Antibody Fv design against an Acetobacteraceae cupin

This site on a cupin from Acetobacteraceae posed a problem of mixed chemistry. Its strands and loops placed leucines and aromatic rings beside acidic and basic side chains, so a binder had to cover nonpolar surface without burying charges unpaired. All structures and binding effects described here were computed, not measured, and may be mistaken.

Target sequence: MTSKTTATHHTVIDRAELRVTEWRLEPAAATGHHRHDFDYLVVPLTTGVLRAVAANGTTETPLTPGKPYFRKAGVEHDVINAGAAPLAFLEIELKDRPG

Starting Fv: VH: QVQLVQSGAEVKKPGSSVKVSCKASGGISRRNILSWVRQAPGQGLEWMGGIILLLGMINYAQKFQGRVTITADESTSTAYMELSSLRSEDTAVYYCARDQSTADGDEMIWGQGTMVTVSS VL: DIQMTQSPSTLSASVGDRVTITCRASRDIADSLAWYQQKPGKAPKLLIYLADKLQSGVPSRFSGSGSGTEFTLTISSLQPDDFATYYCQQDQQFLLITFGGGTKVEIK

Modelled complex:
């Protein structure tokens, strides 16, 4: 049985329209299974590789500092640092304010 | 329900500009990306650029850099795409489209399209 | 920039056939892939989002699969209403969307 280290995070900004969370993952650390209720951006702070494990398969996304990528609400996965070095990124959730 | 209503068809001469409008019936969403996509007769879909007001960001496909300008006016709930230095190959239907995510799914809302014909 | 390569460009099929359309991304886009259906003179209609999630109101004969760089749209039993052109689309690049070249499904 492989011991699983949990990712750490802290909220940097939390406003009505968006939330910014900083995530840090040691090698093999994981966020835990979760579902995203909002569209979001990932802004890498370090070089690395994130492995997303979902019901429909496993994918790997390279992180390049300052090159953000976008994901839609409804993504459901567990996210793991697949690299050998610690990694960090910002998660920027774009909250919906239906009128 | 949100609808995107675009301005009417236009006939333009080469070298001129066209400005197509896209009015959102429920107001412009600040958090959703609004895109402009064109389709020449018999051809595929071609993304031209997009805007997201919440972040104050606009981006264009490289093919259109320098010729396309995307703007939005929140007070009138209207977005615009202007394409300059028109050529005959710019003859196409131009769509605005908006991503509308909800807890129950994702939905792309498309305008009805605006035919722009560029001819001598 | 991410290129989307869609195949085949044209596909002839009969009502009742199982139809498979493929889309390849030039780099890993995880599951950030959508499929659209377009009929002549109409705006595209979303069928599948996040690679395999069926949009509300879309018949269950449509399904999507794949992740990373290889993606498939399947119509399990083609119906007369399904003769159309299909496009894949990635949106993993922030504010930079790319469509595949399209697959026209024609009656055999």
């Amino acid at each position: 049985m492989t011991s699983k280290t949990t990712a750490t995070h802290h909220t940097v900004i939390d406003r009505a329209e968006l939330r910014v969370t900083e995530w840090r993952l040691e090698p093999a650390a994981a966020t835990g299974h979760h579902r995203h209720d909002f569209d979001y951006l990932v802004v890498p702070l370090t070089t690395g590789v994130l492995r997303a494990v979902a019901a429909n398969g496993t994918t790997e996304t390279p992180l390049t500092p300052g090159k953000p990528y976008f994901r839609k609400a409804g993504v459901e996965h567990d996210v793991i640092n697949a690299g050998a070095a610690p990694l960090a990124f910002l998660e920027i959730e774009l909250k919906d304010r239906p009128g | 329900q949100v609808q995107l209503v675009q301005s009417g068809a236009e006939v333009k001469k080469p070298g001129s500009s066209v400005k197509v409008s896209c009015k959102a019936s429920g107001g412009i969403s600040r958090r959703n990306i609004l895109s402009w996509v064109r389709q020449a007769p018999g051809q595929g879909l071609e993304w031209m650029g997009g805007i997201i007001l919440l972040l104050g960001m606009i981006n264009y496909a490289q093919k259109f850099q320098g010729r396309v300008t995307i703007t939005a006016d929140e007070s009138t709930s209207t977005a615009y795409m202007e394409l300059s230095s028109l050529r005959s190959e710019d003859t196409a239907v131009y769509y605005c489209a908006r991503d509308q995510s909800t807890a129950d799914g994702d939905e792309m809302i498309w305008g009805q399209g605006t035919m722009v014909t560029v001819s001598s | 920039d991410i290129q989307m390569t869609q195949s085949p460009s044209t596909l002839s099929a009969s009502v009742g056939d199982r139809v498979t359309i493929t889309c390849r991304a030039s780099r890993d886009i995880a599951d950030s892939l959508a499929w659209y259906q377009q009929k002549p003179g109409k705006a595209p209609k979303l069928l599948i989002y996040l690679a395999d999630k069926l949009q509300s109101g879309v018949p269950s004969r449509f399904s999507g699969s794949g992740s990373g760089t290889e993606f498939t749209l399947t119509i399990s039993s083609l119906q007369p209403d399904d003769f159309a052109t299909y496009y894949c689309q990635q949106d993993q690049q922030f504010l930079l969307i790319t469509f595949g070249g399209g697959t026209k499904v024609e009656i055999k």

Numbering ran sequentially along each chain, without an antibody scheme, and binder residues are marked heavy or light. Each variant was built on the best design so far, initially the starting Fv.

The first variant combined light p.Ser32Tyr, p.Asp52Leu and p.Phe94Met. The serine had hydrogen-bonded to target Arg71 and the aspartate to target Asn56, while the phenylalanine lay against target Leu41 and Phe70. Predicted binding deteriorated sharply. No reliable pose emerged, and lost hydrogen bonds or lost aromatic packing could have been responsible.

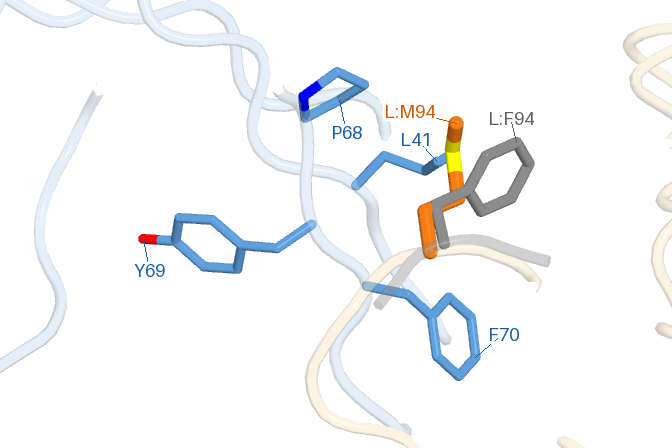
Light p.Phe94Met by target Leu41, Pro68, Tyr69 and Phe70, with the old side chain gray, the new one orange and target residues blue. These views use one predicted model apiece and draw its polar contacts as dashes; some don't hold up in repeat predictions, and the text doesn't count them.

Heavy p.Arg30His and p.Asp99Glu came with light p.Ser32Ile. The arginine had no stable partner, the aspartate formed a salt bridge with target Lys72, and the serine bonded to target Arg71. Predicted affinity stood below that of the start. The pose was uncertain, but a longer acid or a missing hydroxyl may have disturbed those polar pairings.

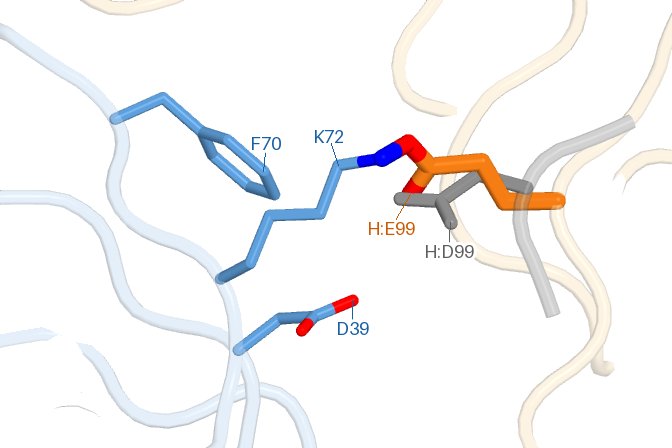
Heavy p.Asp99Glu by target Asp39, Phe70 and Lys72.

Heavy p.Asn32Asp and p.Asp99His were joined by light p.Asp91Ala. The asparagine had grazed target Asp39, and the aspartates had paired with target Lys72. The set was expected to lower affinity. It gave no dependable pose, plausibly because it withdrew negative charge from a lysine and added it near an acid.

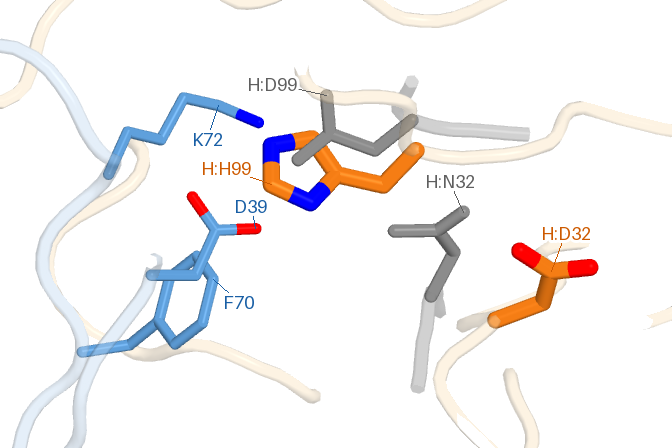
Heavy p.Asp99His and p.Asn32Asp, overlaid on the earlier pose, by target Asp39, Phe70 and Lys72.

Heavy p.Arg31Tyr was paired with light p.Lys53Met. The arginine had formed salt bridges with target Asp39 and Asp96 and rested along target Leu94 to Asp96, whereas the lysine had no lasting contact. Modelled binding was down against the start. Placement was unresolved, and losing either positive charge might have mattered.

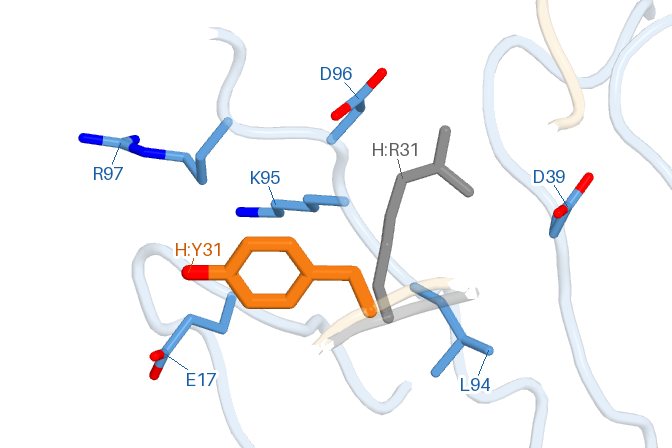
Heavy p.Arg31Tyr, overlaid on the earlier pose, by target Asp39, Leu94, Lys95 and Asp96.

Heavy p.Asp106Glu accompanied light p.Ser32Ala and p.Leu50Val. The aspartate had paired with target Lys72, the serine had bonded to target Arg71, and the leucine had brushed target Arg71 and Val75. This was likely a setback, and no trustworthy pose was found. Every replacement of light Ser32 fared poorly, hinting that its hydroxyl helped, although none was tested alone.

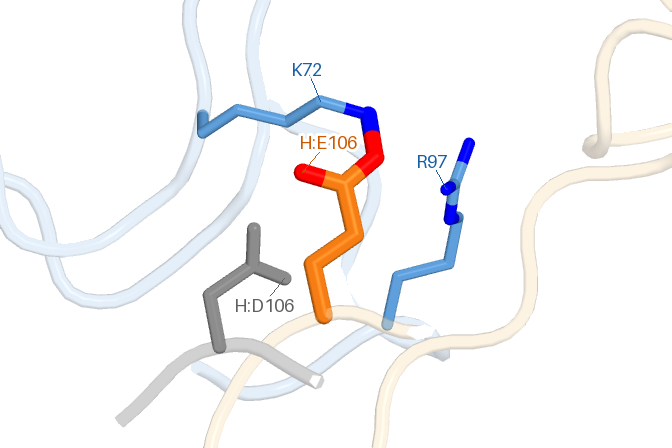
Heavy p.Asp106Glu by target Lys72 and Arg97.

Light p.Lys53Tyr alone replaced a residue with no persistent target contact. Computed binding deteriorated greatly, and the Fv could not be placed reliably. The contacts did not explain this result.

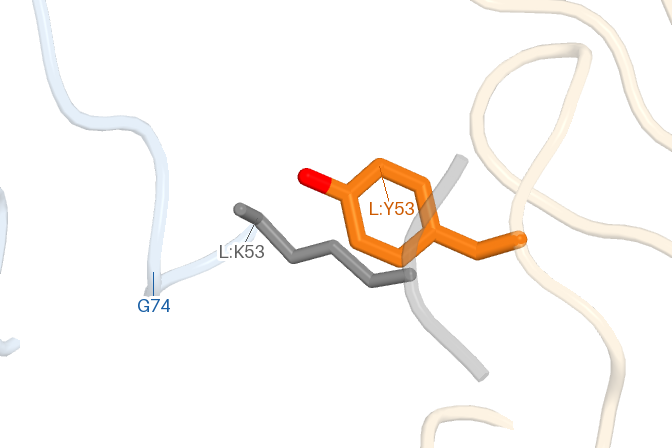
Light p.Lys53Tyr by target Gly74.

Heavy p.Leu55Val shortened a CDR-H2 side chain that had rested on target Leu94. Modelled affinity stood below that of the start. No clear pose resulted, but valine may have been too short to reach its nonpolar partner.

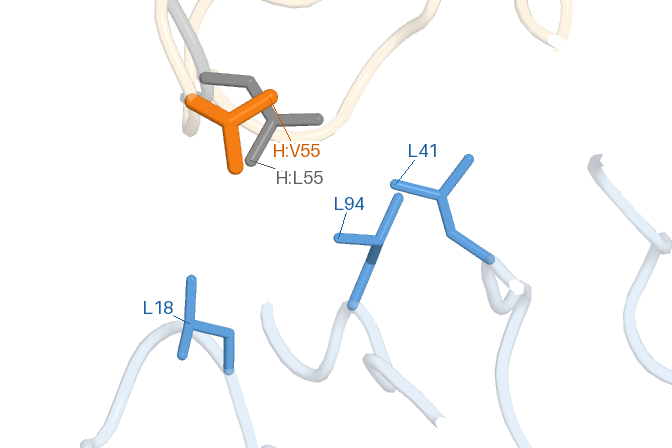
Heavy p.Leu55Val by target Leu18, Leu41 and Leu94.

Heavy p.Leu54Ser changed the neighboring leucine, which had touched target Glu17 and Leu94. This substitution was expected to reduce affinity. The pose was again uncertain, and a small polar side chain probably covered target Leu94 poorly.

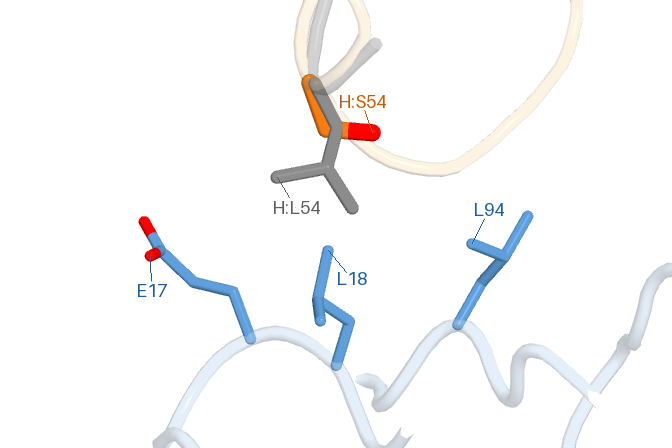
Heavy p.Leu54Ser, overlaid on the earlier pose, by target Glu17, Leu18 and Leu94.

Heavy p.Arg30Lys came with light p.Asp31Ala. The arginine had no regular partner, while the aspartate formed a salt bridge with target Arg71. Predicted binding was down, with no settled pose. Removing the salt bridge seemed the likelier cause, though it was not isolated.

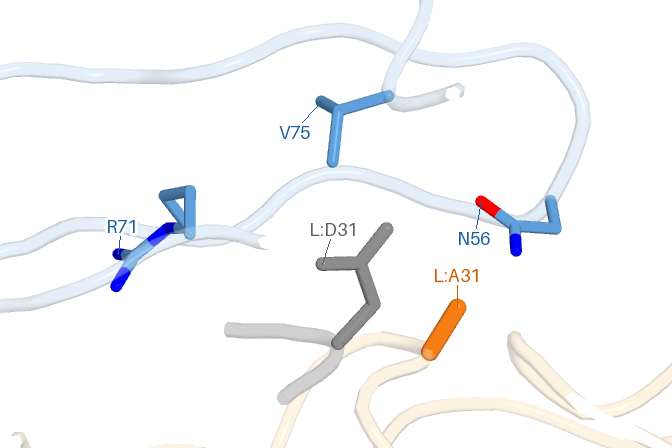
Light p.Asp31Ala by target Asn56, Arg71 and Val75.

Heavy p.Arg31Lys and p.Met108Asn replaced the arginine that bridged target Asp39 and Asp96 and a CDR-H3 methionine without steady contact. This was likely an improvement, and it became the best design so far. Heavy Lys31 lay against target Leu94 and Asp96 without the salt bridges, and heavy Asn108 found no partner. Heavy Asp106 left target Lys72, which gained a backbone hydrogen bond from heavy Gln100 and packing from light Leu50, while heavy Thr102 bonded to the backbone of target Ala73. A resettled CDR-H3 may have supplied the gain, but neither substitution could be credited alone.

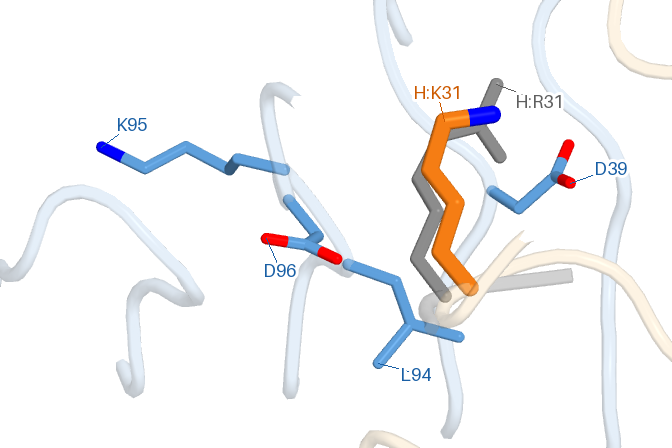
Heavy p.Arg31Lys by target Asp39, Leu94, Lys95 and Asp96.

Heavy p.Ile33Pro was combined with light p.Ala30Ile. The isoleucine had no consistent contact, and the alanine sat against target Thr59. Predicted binding deteriorated severely versus the best design so far, leaving no credible pose. Proline may have distorted CDR-H1, or the added light-chain bulk may have crowded the target.

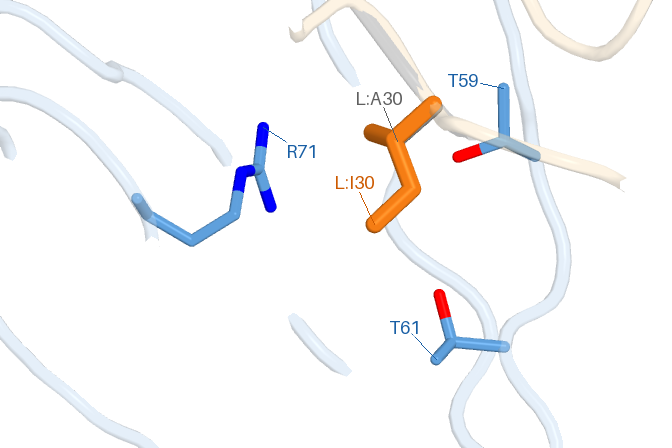
Light p.Ala30Ile, overlaid on the earlier pose, by target Thr59, Thr61 and Arg71.

Light p.Gln92Phe altered a CDR-L3 residue whose backbone hydrogen-bonded to that of target Phe70. Predicted affinity stood far above that of the best design so far, and the substitution was kept. The backbone bond survived, and the ring packed against target Thr61, Tyr69 and Arg71. Light Asp31 and Asp52 gained hydrogen bonds to target Asn56, while light Ala30 and Leu50 lost their packing on target Thr59 and Lys72, respectively. The ring probably covered strand surface that the polar glutamine had used poorly.

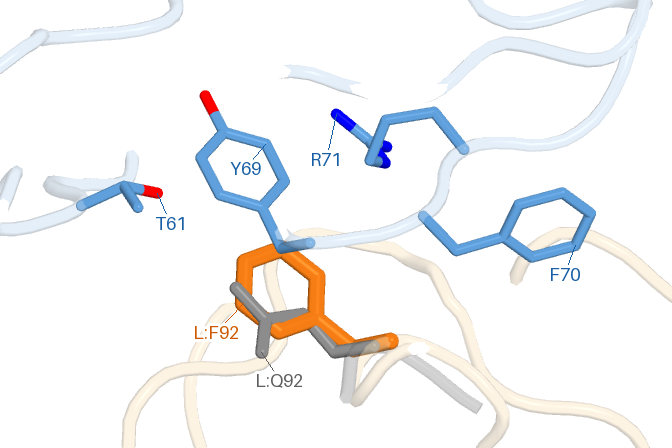
Light p.Gln92Phe by target Thr61, Tyr69, Phe70 and Arg71.

Heavy p.Ile52Leu and p.Asp106Ser came with light p.Lys53Arg. The isoleucine had only skimmed target Leu94 and the lysine target Gly74, and the aspartate by then had no stable contact. The set was expected to raise affinity and was carried forward. Heavy Leu52 settled on target Leu94, heavy Ser106 stayed free, and light Arg53 hydrogen-bonded to the backbone of target Gly74 despite the like charge of target Arg35 nearby. Light Leu50 regained packing on target Lys72 as light Asp91 lost it. Closer nonpolar fit or the new bond may have helped, but their shares were unknown.

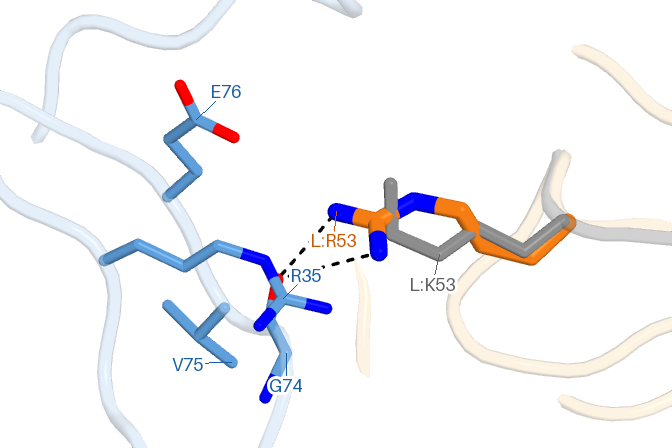
Light p.Lys53Arg by target Arg35, Gly74, Val75 and Glu76.

Heavy p.Thr102Asp was paired with light p.Leu50Asn. The threonine had bonded to the backbone of target Ala73, and the leucine had covered target Lys72 and Gly74. Computed binding was down against the best design so far. Both new residues made only glancing contacts, heavy Ile33 came away from target Phe70, and the light chain lost contacts with target Asn56. The grip on the target's Lys72 loop had probably loosened.

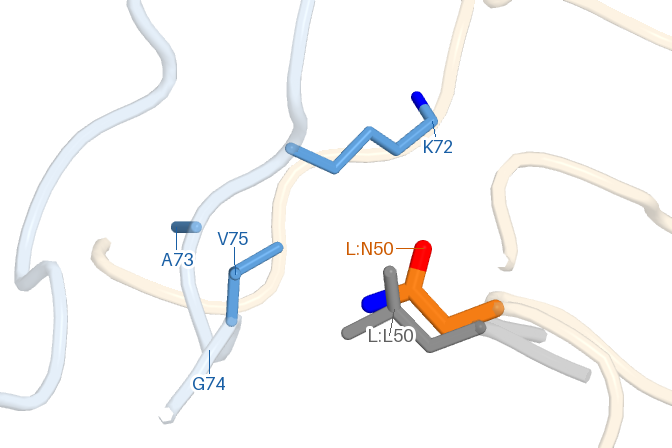
Light p.Leu50Asn by target Lys72, Ala73, Gly74 and Val75.

Heavy p.Leu55Trp and p.Gln100His replaced a leucine on target Leu94 and a glutamine whose backbone bonded to target Lys72. This was likely a large setback. Yet the tryptophan reached target Leu41, Ile92 and Leu94, and the histidine kept the bond and added packing. Heavy Lys31 also gained a salt bridge with target Asp96, while light Asp91 took over from light Leu50 against target Lys72. These contacts did not explain the loss, though the indole may have been too bulky.

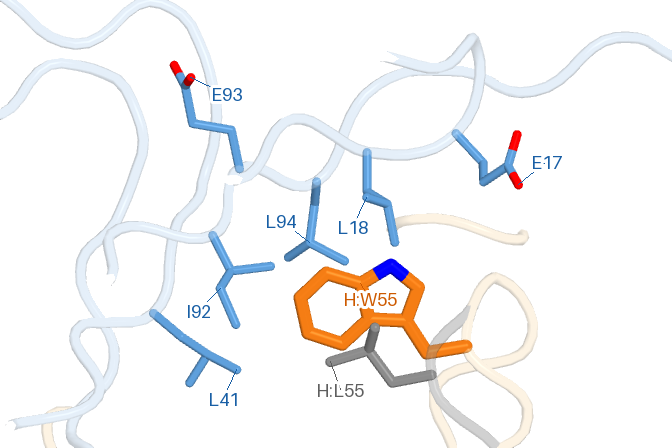
Heavy p.Leu55Trp by target Leu18, Leu41, Ile92 and Leu94.

Light p.Leu50Phe and p.Phe94Asp changed the leucine on target Lys72 and Gly74 and the ring on target Leu41 and Phe70. Modelled binding deteriorated steeply. Light Phe50 lay along target Ala73 to Val75, while light Asp94 touched target Tyr69 and bonded to the backbone of target Phe70. The heavy CDR-H2 leucines exchanged some packing on target Leu94 and Glu17 for target Phe70, and heavy Gln100 lost its bond to target Lys72. The new hydrogen bonds perhaps could not repay the lost aromatic packing, though either substitution might have shifted the interface.

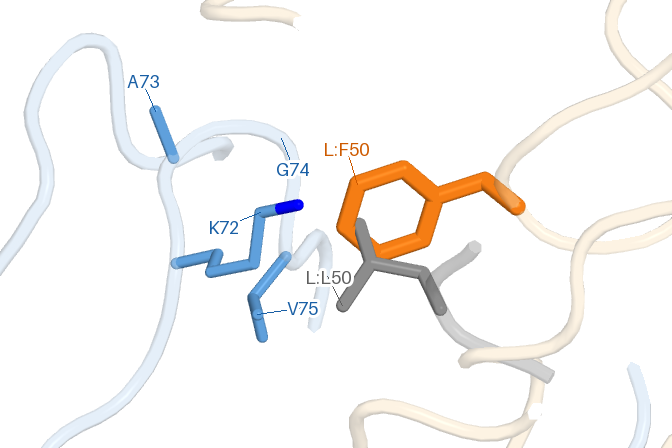
Light p.Leu50Phe by target Lys72, Ala73, Gly74 and Val75.

Heavy p.Asp104Ser removed an acid that sat close to target Asp96. Predicted affinity stood about level with that of the best design so far, and the substitution was not kept. The serine made no lasting contact, although heavy Lys31 gained a salt bridge with target Asp96 and light Asp91 touched target Lys72. The repulsion had presumably cost little.

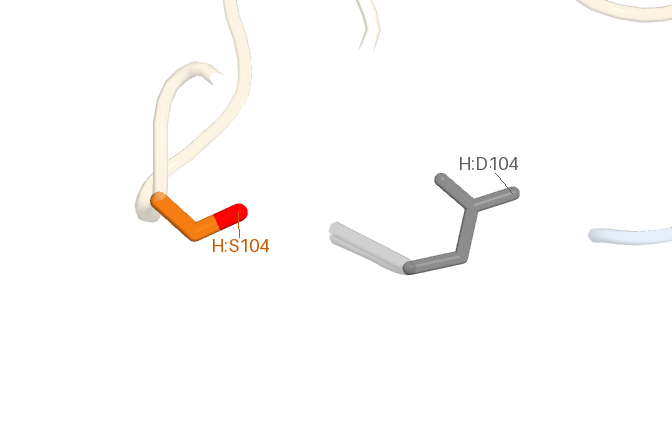
Heavy p.Asp104Ser, with the old binder overlaid on the new pose.

The best design overall carried heavy p.Arg31Lys, p.Ile52Leu, p.Asp106Ser and p.Met108Asn with light p.Lys53Arg and p.Gln92Phe. It was predicted to bind far better than the start, with a confidently modelled interface.

Final Fv: VH: QVQLVQSGAEVKKPGSSVKVSCKASGGISRKNILSWVRQAPGQGLEWMGGILLLLGMINYAQKFQGRVTITADESTSTAYMELSSLRSEDTAVYYCARDQSTADGSENIWGQGTMVTVSS VL: DIQMTQSPSTLSASVGDRVTITCRASRDIADSLAWYQQKPGKAPKLLIYLADRLQSGVPSRFSGSGSGTEFTLTISSLQPDDFATYYCQQDFQFLLITFGGGTKVEIK

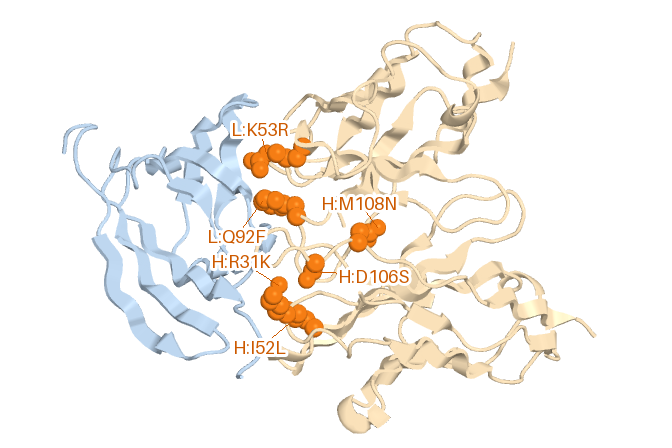
The final complex, with the target pale blue, the binder pale orange and side chains that differ from the start as orange spheres.

The predictions favored aromatic rings at light 92 and 94, covering target Thr61, Leu41 and Tyr69 to Arg71, with light Phe92 the only gain traced to a single substitution. Around target Leu94 they favored leucines at heavy 54 and 55 and, on evidence from combined substitutions, heavy Leu52 and Lys31. The preferred polar arrangement set light Asp31 and Ser32 against target Arg71 and heavy Asp99 against target Lys72. Target Lys72 to Gly74 were also held by light Leu50 and by hydrogen bonds from the heavy Gln100 backbone, heavy Thr102 and light Arg53.

The clearest things to avoid were smaller side chains at heavy 54 or 55 and tyrosine at light 53. Combined variants also argued against removing the partners of target Arg71 and Lys72 named above, replacing light Leu50 or Phe94, or putting tryptophan at heavy 55. Neither extra contacts nor relief of a like-charge pair reliably improved predicted binding.